# Mutating a nanobody against threonine efflux protein

Target, threonine efflux protein (possibly one domain of it): MSQGRKSITFNSPLEAGIRAVAILGAAYPQSYDLQRLVAFDYLLVHTADVGGPDNLHPPTPMHSAELLVRRKLVEQALLLMMTRDLVKREVTSDGIKYAAGENATTFLSSVSSLYLLALKDRASWLIEVLGNHSDEEFKCVMRRLFDKWVEEFQQVEQGLGGEA

Starting nanobody, numbered sequentially rather than by an antibody scheme: QVQLQESGGGLVQAGGSLRLSCAASGSISRIPGMGWYRQAPGKQRELVAHSNRYGFELYADSVKGRFTISRDNAKNTVYLQMNSLKPEDTAVYYCNAISGRGGSGRENYWGQGTQVTVSS

Here is the predicted structure of the unmutated complex.
Amino acid sequence: MSQGRKSITFNSPLEAGIRAVAILGAAYPQSYDLQRLVAFDYLLVHTADVGGPDNLHPPTPMHSAELLVRRKLVEQALLLMMTRDLVKREVTSDGIKYAAGENATTFLSSVSSLYLLALKDRASWLIEVLGNHSDEEFKCVMRRLFDKWVEEFQQVEQGLGGEA
Amino acid sequence: QVQLQESGGGLVQAGGSLRLSCAASGSISRIPGMGWYRQAPGKQRELVAHSNRYGFELYADSVKGRFTISRDNAKNTVYLQMNSLKPEDTAVYYCNAISGRGGSGRENYWGQGTQVTVSS
């Protein structure tokens, strides 16, 4: 059993890459560091967690460890998308950030599946409401997400076990 | 253009409560986020609370558990219920609204500010 090494790795970097391109395309010309992109990758498909449209993926009753596992996946996905000029890396005074690459617009205009169109719509929504938060506000977003995940885990335990 | 009108500030004793409100008017098709910042003399403006139009709320650590932000989207109005006030909450409180996205980015709008003074 190696949760970080399942078949998710073979398909997940491509899927996370597509999500990253959708996010960065919606935010262009804004750039984000890896930590923000990891949080945005989760939120893109769980927009209801931040008051948005219905989730595209099932709820994940995950501890903060899910964010750490997702970090490695998103990092691999960004590297993959950089090889296709869909993502570019920028060195800034605040560290390494990522933005949509030169091929991102063409790639995103070519998608036609209902799921990928929904991802683009969710990305536009996500960036509208969370895309321009300051560092201070982003820290609050991360803390809010962690508290919510802990609360959901406790509610599931109470519903199943009857322990209060 | 968006205009913001704050109200509800004033002088209150420590442990007391105040409720601030801020109404947005003008060319308002959609306001993704509204919130409150504060600035004490000699300090930088800092976040107090923020709400998106769908109810996702953020709070500064210094006010979490004491302040509650709420929002009436039909009136484009945001409220800040401030309980258990402390002298260190003394500041000018500014309403903030974020509107529009596009090639030029998000536009920030600020109110005139309302003074909150908490006496010991």

All structures and binding effects here are a prediction model's estimates, and none was measured.

## CDR1 and CDR2

The first design carried R30F/E57I. Binder Arg30 had formed a salt bridge with target Glu128, and the backbone of binder Glu57 a hydrogen bond with target Arg144. The prediction was sharply reduced binding. The nanobody could no longer be placed reliably. Replacing two charges with hydrophobic groups may have suited these polar sites poorly, but neither mutation was tested alone.

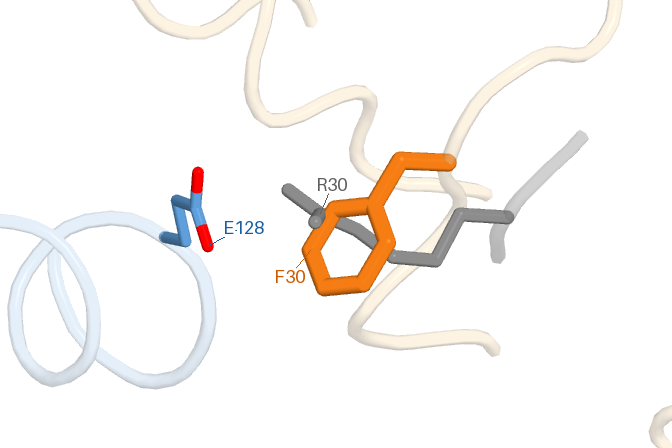
R30F beside target Glu128, with the old side chain gray, the new one orange and the target blue. In every panel, a dashed line is a polar contact in that particular model; a bond that most other predictions lack is treated as absent in the text.

L58V shortened a CDR2 side chain that rested against target Cys140 and Val141. Compared with the start, it was predicted to bind better and became the working design. Val58 kept both contacts, while binder His50 moved from target His133 to Glu137 and binder Asp61 settled against target Arg143. The smaller hydrophobic group probably let its neighbors fit the target helix more closely.

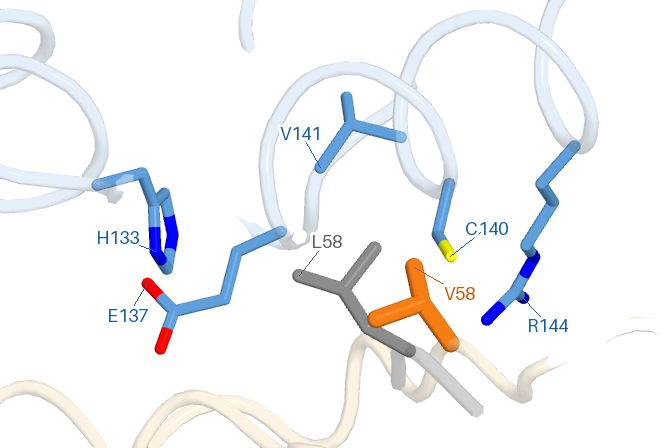
L58V with target Cys140, Val141 and nearby residues.

## CDR3 and CDR2

S99N changed a CDR3 residue with no persistent target contact. Upon this mutation, the complex was predicted to form about as readily, and Ser99 stayed. Asn99 found no lasting partner either, which may explain the indifference despite small contact changes elsewhere.

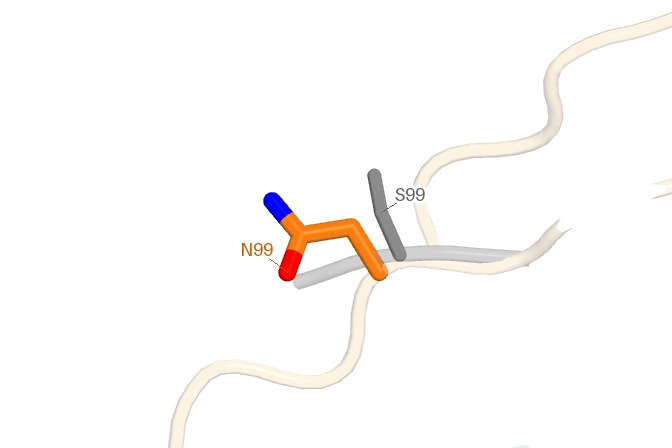
S99N, with no target residue near enough to draw.

F56D/V58E put acids in place of binder Phe56, which lay against target Val50, Val141, Arg144 and Leu145, and binder Val58, which covered target Cys140 and Val141. The computed verdict was much weaker binding, and the pair was dropped. No dependable binding geometry emerged. Burying carboxylates on this largely hydrophobic patch was probably costly, although the two effects could not be separated.

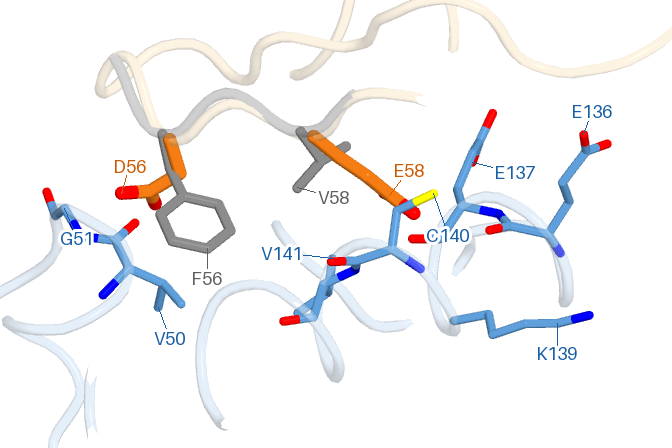
F56D/V58E overlaid on the working design's pose, near target Val50, Cys140 and Val141.

R53I replaced a CDR2 arginine that only grazed target Glu128. Against the working design, it fared far worse in the prediction, so Arg53 remained. The model found no convincing pose. So faint a contact did not explain so large a loss.

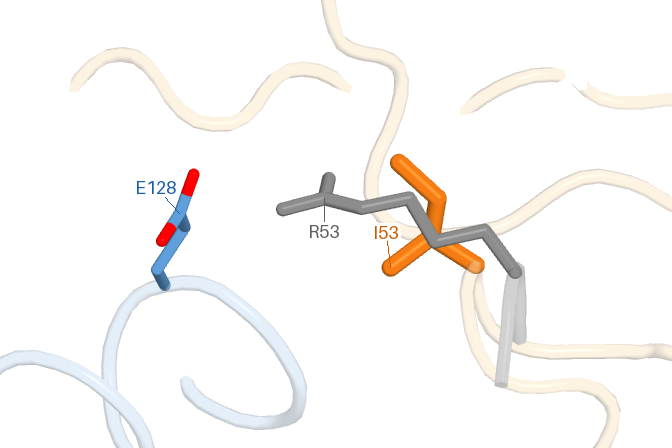
R53I beside target Glu128.

R106W altered a CDR3 arginine that leaned on target Asn132, hydrogen-bonded to its backbone and formed a salt bridge with target Glu137. With tryptophan there, the complex was expected to form far less readily, and the mutation was discarded. Its placement was uncertain. A rigid, neutral ring presumably could not reproduce arginine's reach and charge pairing.

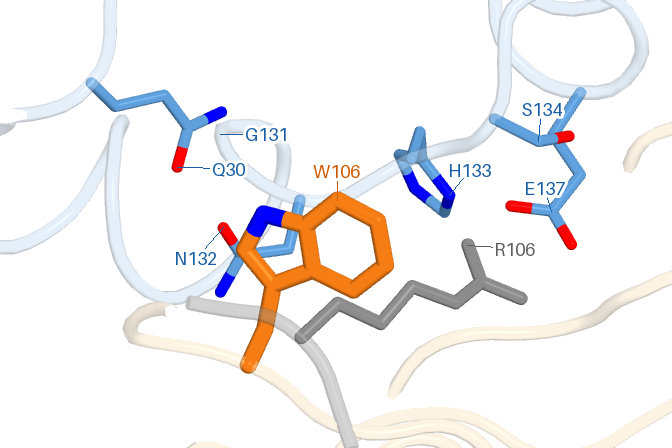
R106W overlaid on the working design's pose, near target Asn132 and Glu137.

I98S/R106Y exchanged the same arginine for tyrosine and also changed binder Ile98, which brushed target His133. Predicted binding fell steeply, and neither mutation was kept. Again no reliable pose appeared. This fitted a need for arginine at position 106, though Ser98 may have contributed.

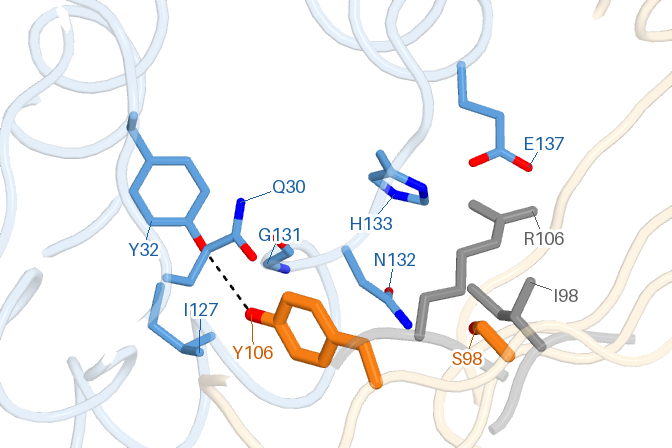
I98S/R106Y near target Asn132, His133 and Glu137.

G103H/G105V added side chains in CDR3, where Gly103 had lightly touched target Ala27 and Pro29, and Gly105 target Gln30 and Asn132. Relative to the working design, modelled binding was worse, so both glycines stayed. His103 made no lasting contact, and Val105 only skimmed target Asn132. The loop may have needed glycine's flexibility or small size at one or both sites.

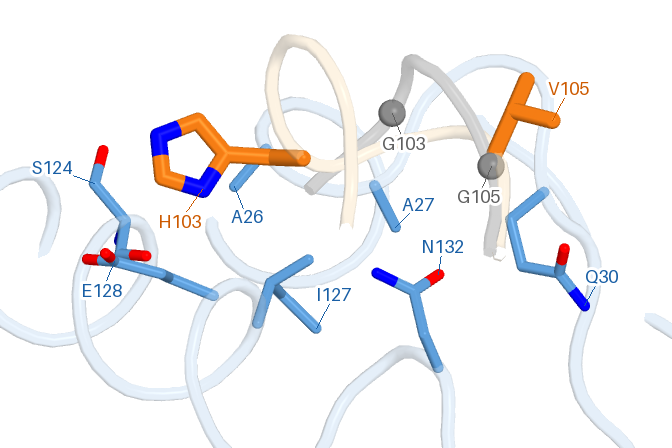
G103H/G105V near target Ala27, Gln30 and Asn132.

## Around target Arg144 and Glu128

E57T changed the CDR2 residue whose backbone bonded to target Arg144. The complex was predicted to form about as readily as before, and Glu57 was retained. Thr57 preserved the backbone bond and added another hydrogen bond to Arg144. That gain may merely have offset the loss of glutamate's attraction to the arginine.

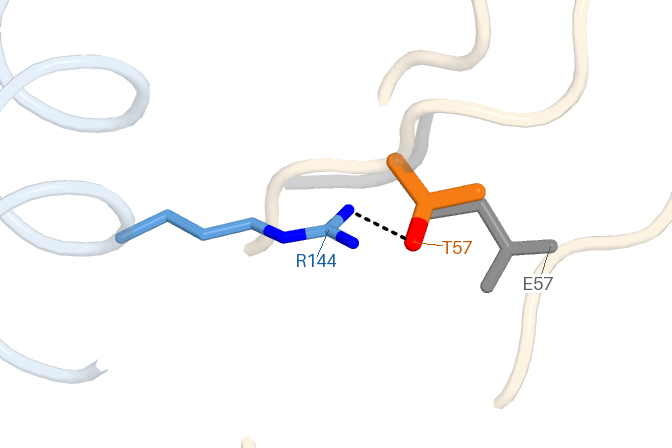
E57T beside target Arg144.

P32N/E57P changed that glutamate together with CDR1 Pro32, which had only marginal contact with target Glu128. The prediction was enhanced binding, and this became the working design. Asn32 lay against Glu128 and hydrogen-bonded to its backbone, while Pro57 kept the backbone bond to target Arg144 and added packing against it. Either mutation could have supplied the gain. Binder Arg30 lost its salt bridge to Glu128, suggesting that this bridge was dispensable.

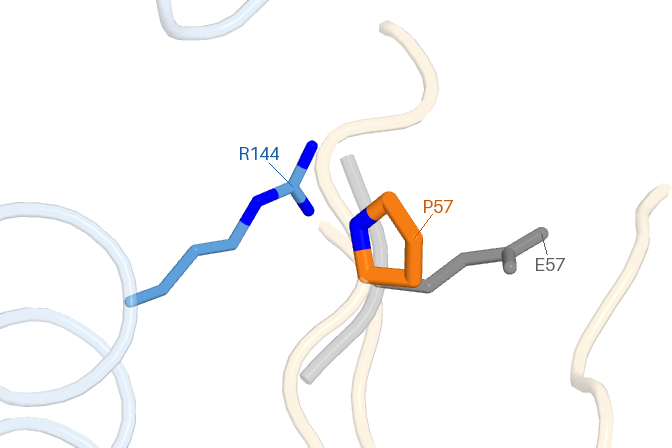
E57P beside target Arg144.

P57K put lysine where the new proline had nestled against target Arg144. Compared with the working design, it was predicted to bind worse, and proline stayed. Lys57 held the backbone bond but lost the packing. Placing a positive charge beside the target's arginine was a likely part of the cost.

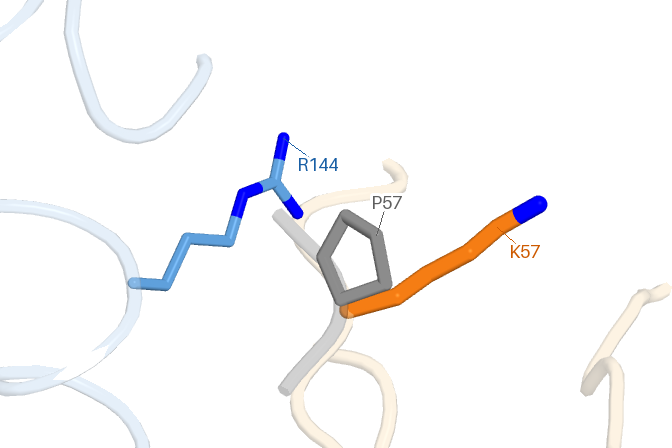
P57K beside target Arg144.

N32Y/G103R replaced binder Asn32, the partner of target Glu128, and binder Gly103, which skirted target Ala26 through Gln30 and Ile127. Upon these mutations, the modelled complex formed less readily, and both were set aside. Tyr32 hydrogen-bonded to the backbones of target Glu128, Val129 and Leu130 and pressed against Glu128, Val129 and Asn132, while Arg103 just reached target Pro29.

The pose also shifted. Binder Asn52 moved its hydrogen bond from the backbone of target Val50 to that of Val129, and binder Tyr54 left target Gly51 for Glu128. The added contacts did not explain the decline, though losing Gly103 may have outweighed them.

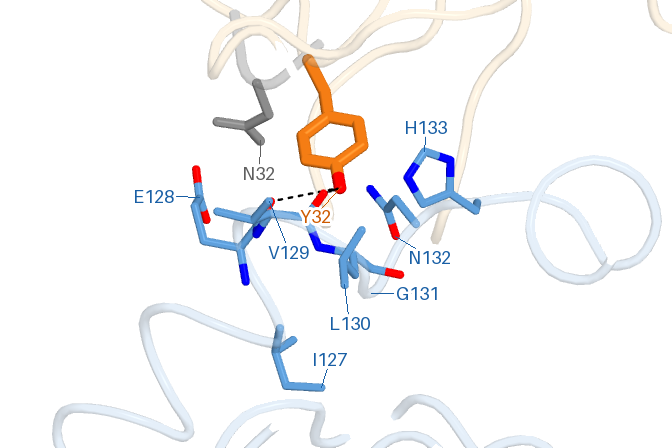
N32Y with target Glu128, Val129, Leu130 and Asn132.

## The loops facing target Ile127 to His133

P57A/G102A removed the binder proline lying against target Arg144 and added a methyl group to binder Gly102, which grazed target Ala26 and Ile127. Predicted binding was essentially unchanged, so the working design stood. Ala57 kept only the backbone bond, while Ala102 fitted against target Ser124 and Ile127. The lost and gained packing may have cancelled, or both may have mattered little.

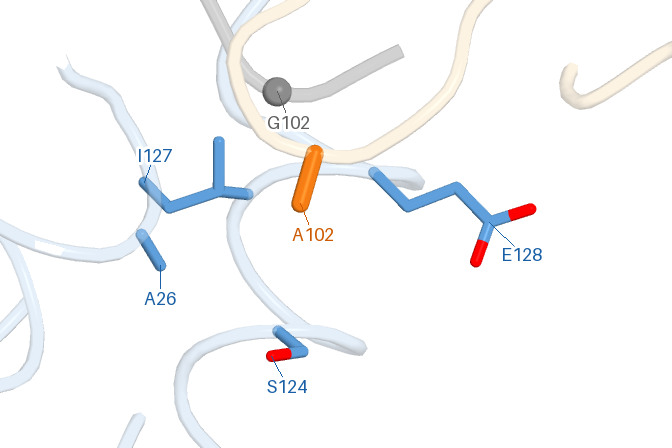
G102A near target Ser124 and Ile127.

R101L replaced a CDR3 arginine that had no consistent partner on the target. Against the working design, computed binding was far worse, and Arg101 was kept. Leu101 made only glancing contacts with target Ile127, Glu128 and Asn132, which did not account for the loss. Arginine may have supported the loop's shape or offered longer-range attraction to this acidic surface.

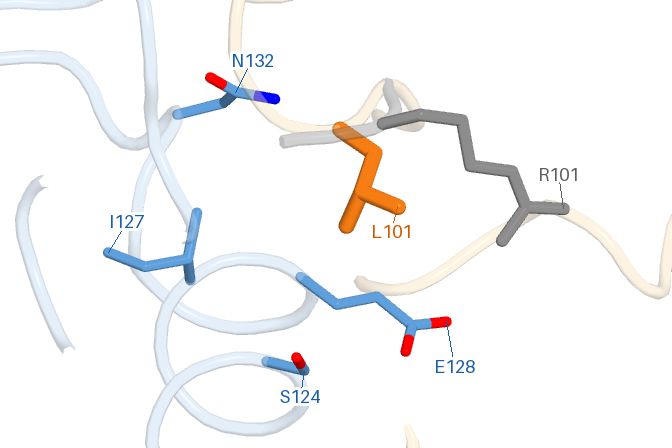
R101L near target Ile127, Glu128 and Asn132.

N32W/P57T changed binder Asn32 and Pro57, which had engaged target Glu128 and Arg144, respectively. With this pair, the complex was predicted to form more readily, and both were adopted. Trp32 kept the hydrogen bond to the Glu128 backbone and lay across target Asn132 and His133, while Thr57 retained the backbone bond to Arg144.

Tryptophan's broad ring was a plausible source of the gain, but it was never tested alone. Binder Asn52 and Tyr54 rearranged just as they had with N32Y/G103R, so that rearrangement by itself did not ensure improvement.

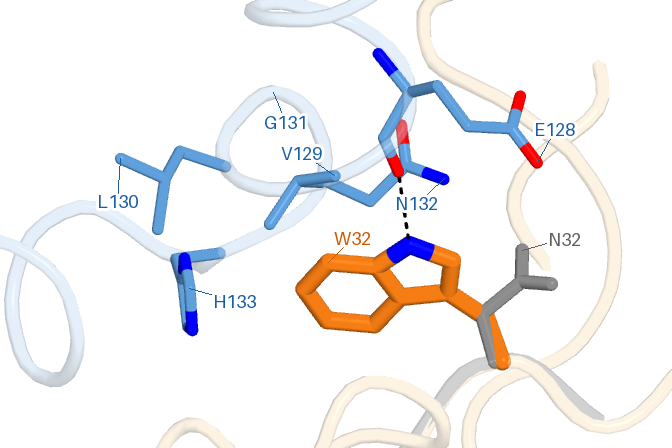
N32W near target Glu128, Asn132 and His133, with the earlier binder overlaid on the new pose.

## The whole interface

The best design carried P32W/E57T/L58V relative to the start and was predicted to bind far better than it, with moderate confidence in the modelled interface.

Its sequence: QVQLQESGGGLVQAGGSLRLSCAASGSISRIWGMGWYRQAPGKQRELVAHSNRYGFTVYADSVKGRFTISRDNAKNTVYLQMNSLKPEDTAVYYCNAISGRGGSGRENYWGQGTQVTVSS

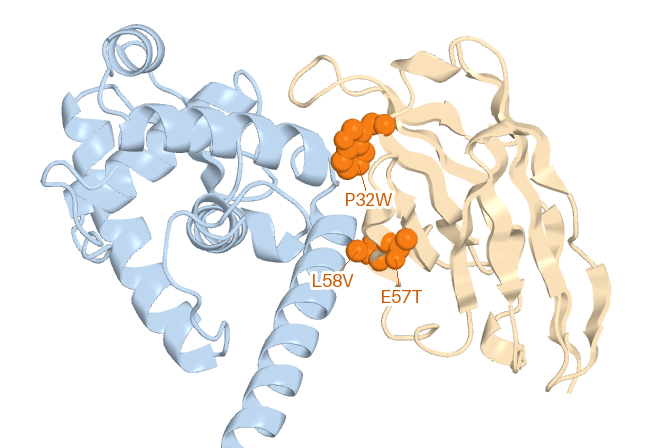
The whole complex, with the target pale blue, the binder pale orange and the side chains changed by P32W/E57T/L58V as orange spheres.

The predictions favored a hydrophobic center, with binder Phe56 against target Val50, Leu130, Val141, Arg144 and Leu145, and a compact Val58 on target Cys140 and Val141. Around it, binder Arg106, Asp61 and Lys64 formed salt bridges with target Glu137, Arg143 and Asp147, respectively. Binder Tyr37, Leu47 and His50 gathered around target Glu136 and Glu137, while binder Asn52 and Tyr54 held target Val129 and Glu128.

At binder position 32, the favored designs combined packing with a hydrogen bond to the target's Glu128 backbone, the best using tryptophan. Position 57 bonded through its own backbone and accommodated threonine or proline, whereas lysine was disfavored. The predictions also argued against acids at 56 and 58 together, hydrophobic residues at 30 and 57 together, and hydrophobic or aromatic replacements for binder Arg53, Arg101 or Arg106, even where the arginine made little direct contact. Bulky residues at 103 appeared only in designs predicted to bind worse, leaving glycine the safer choice.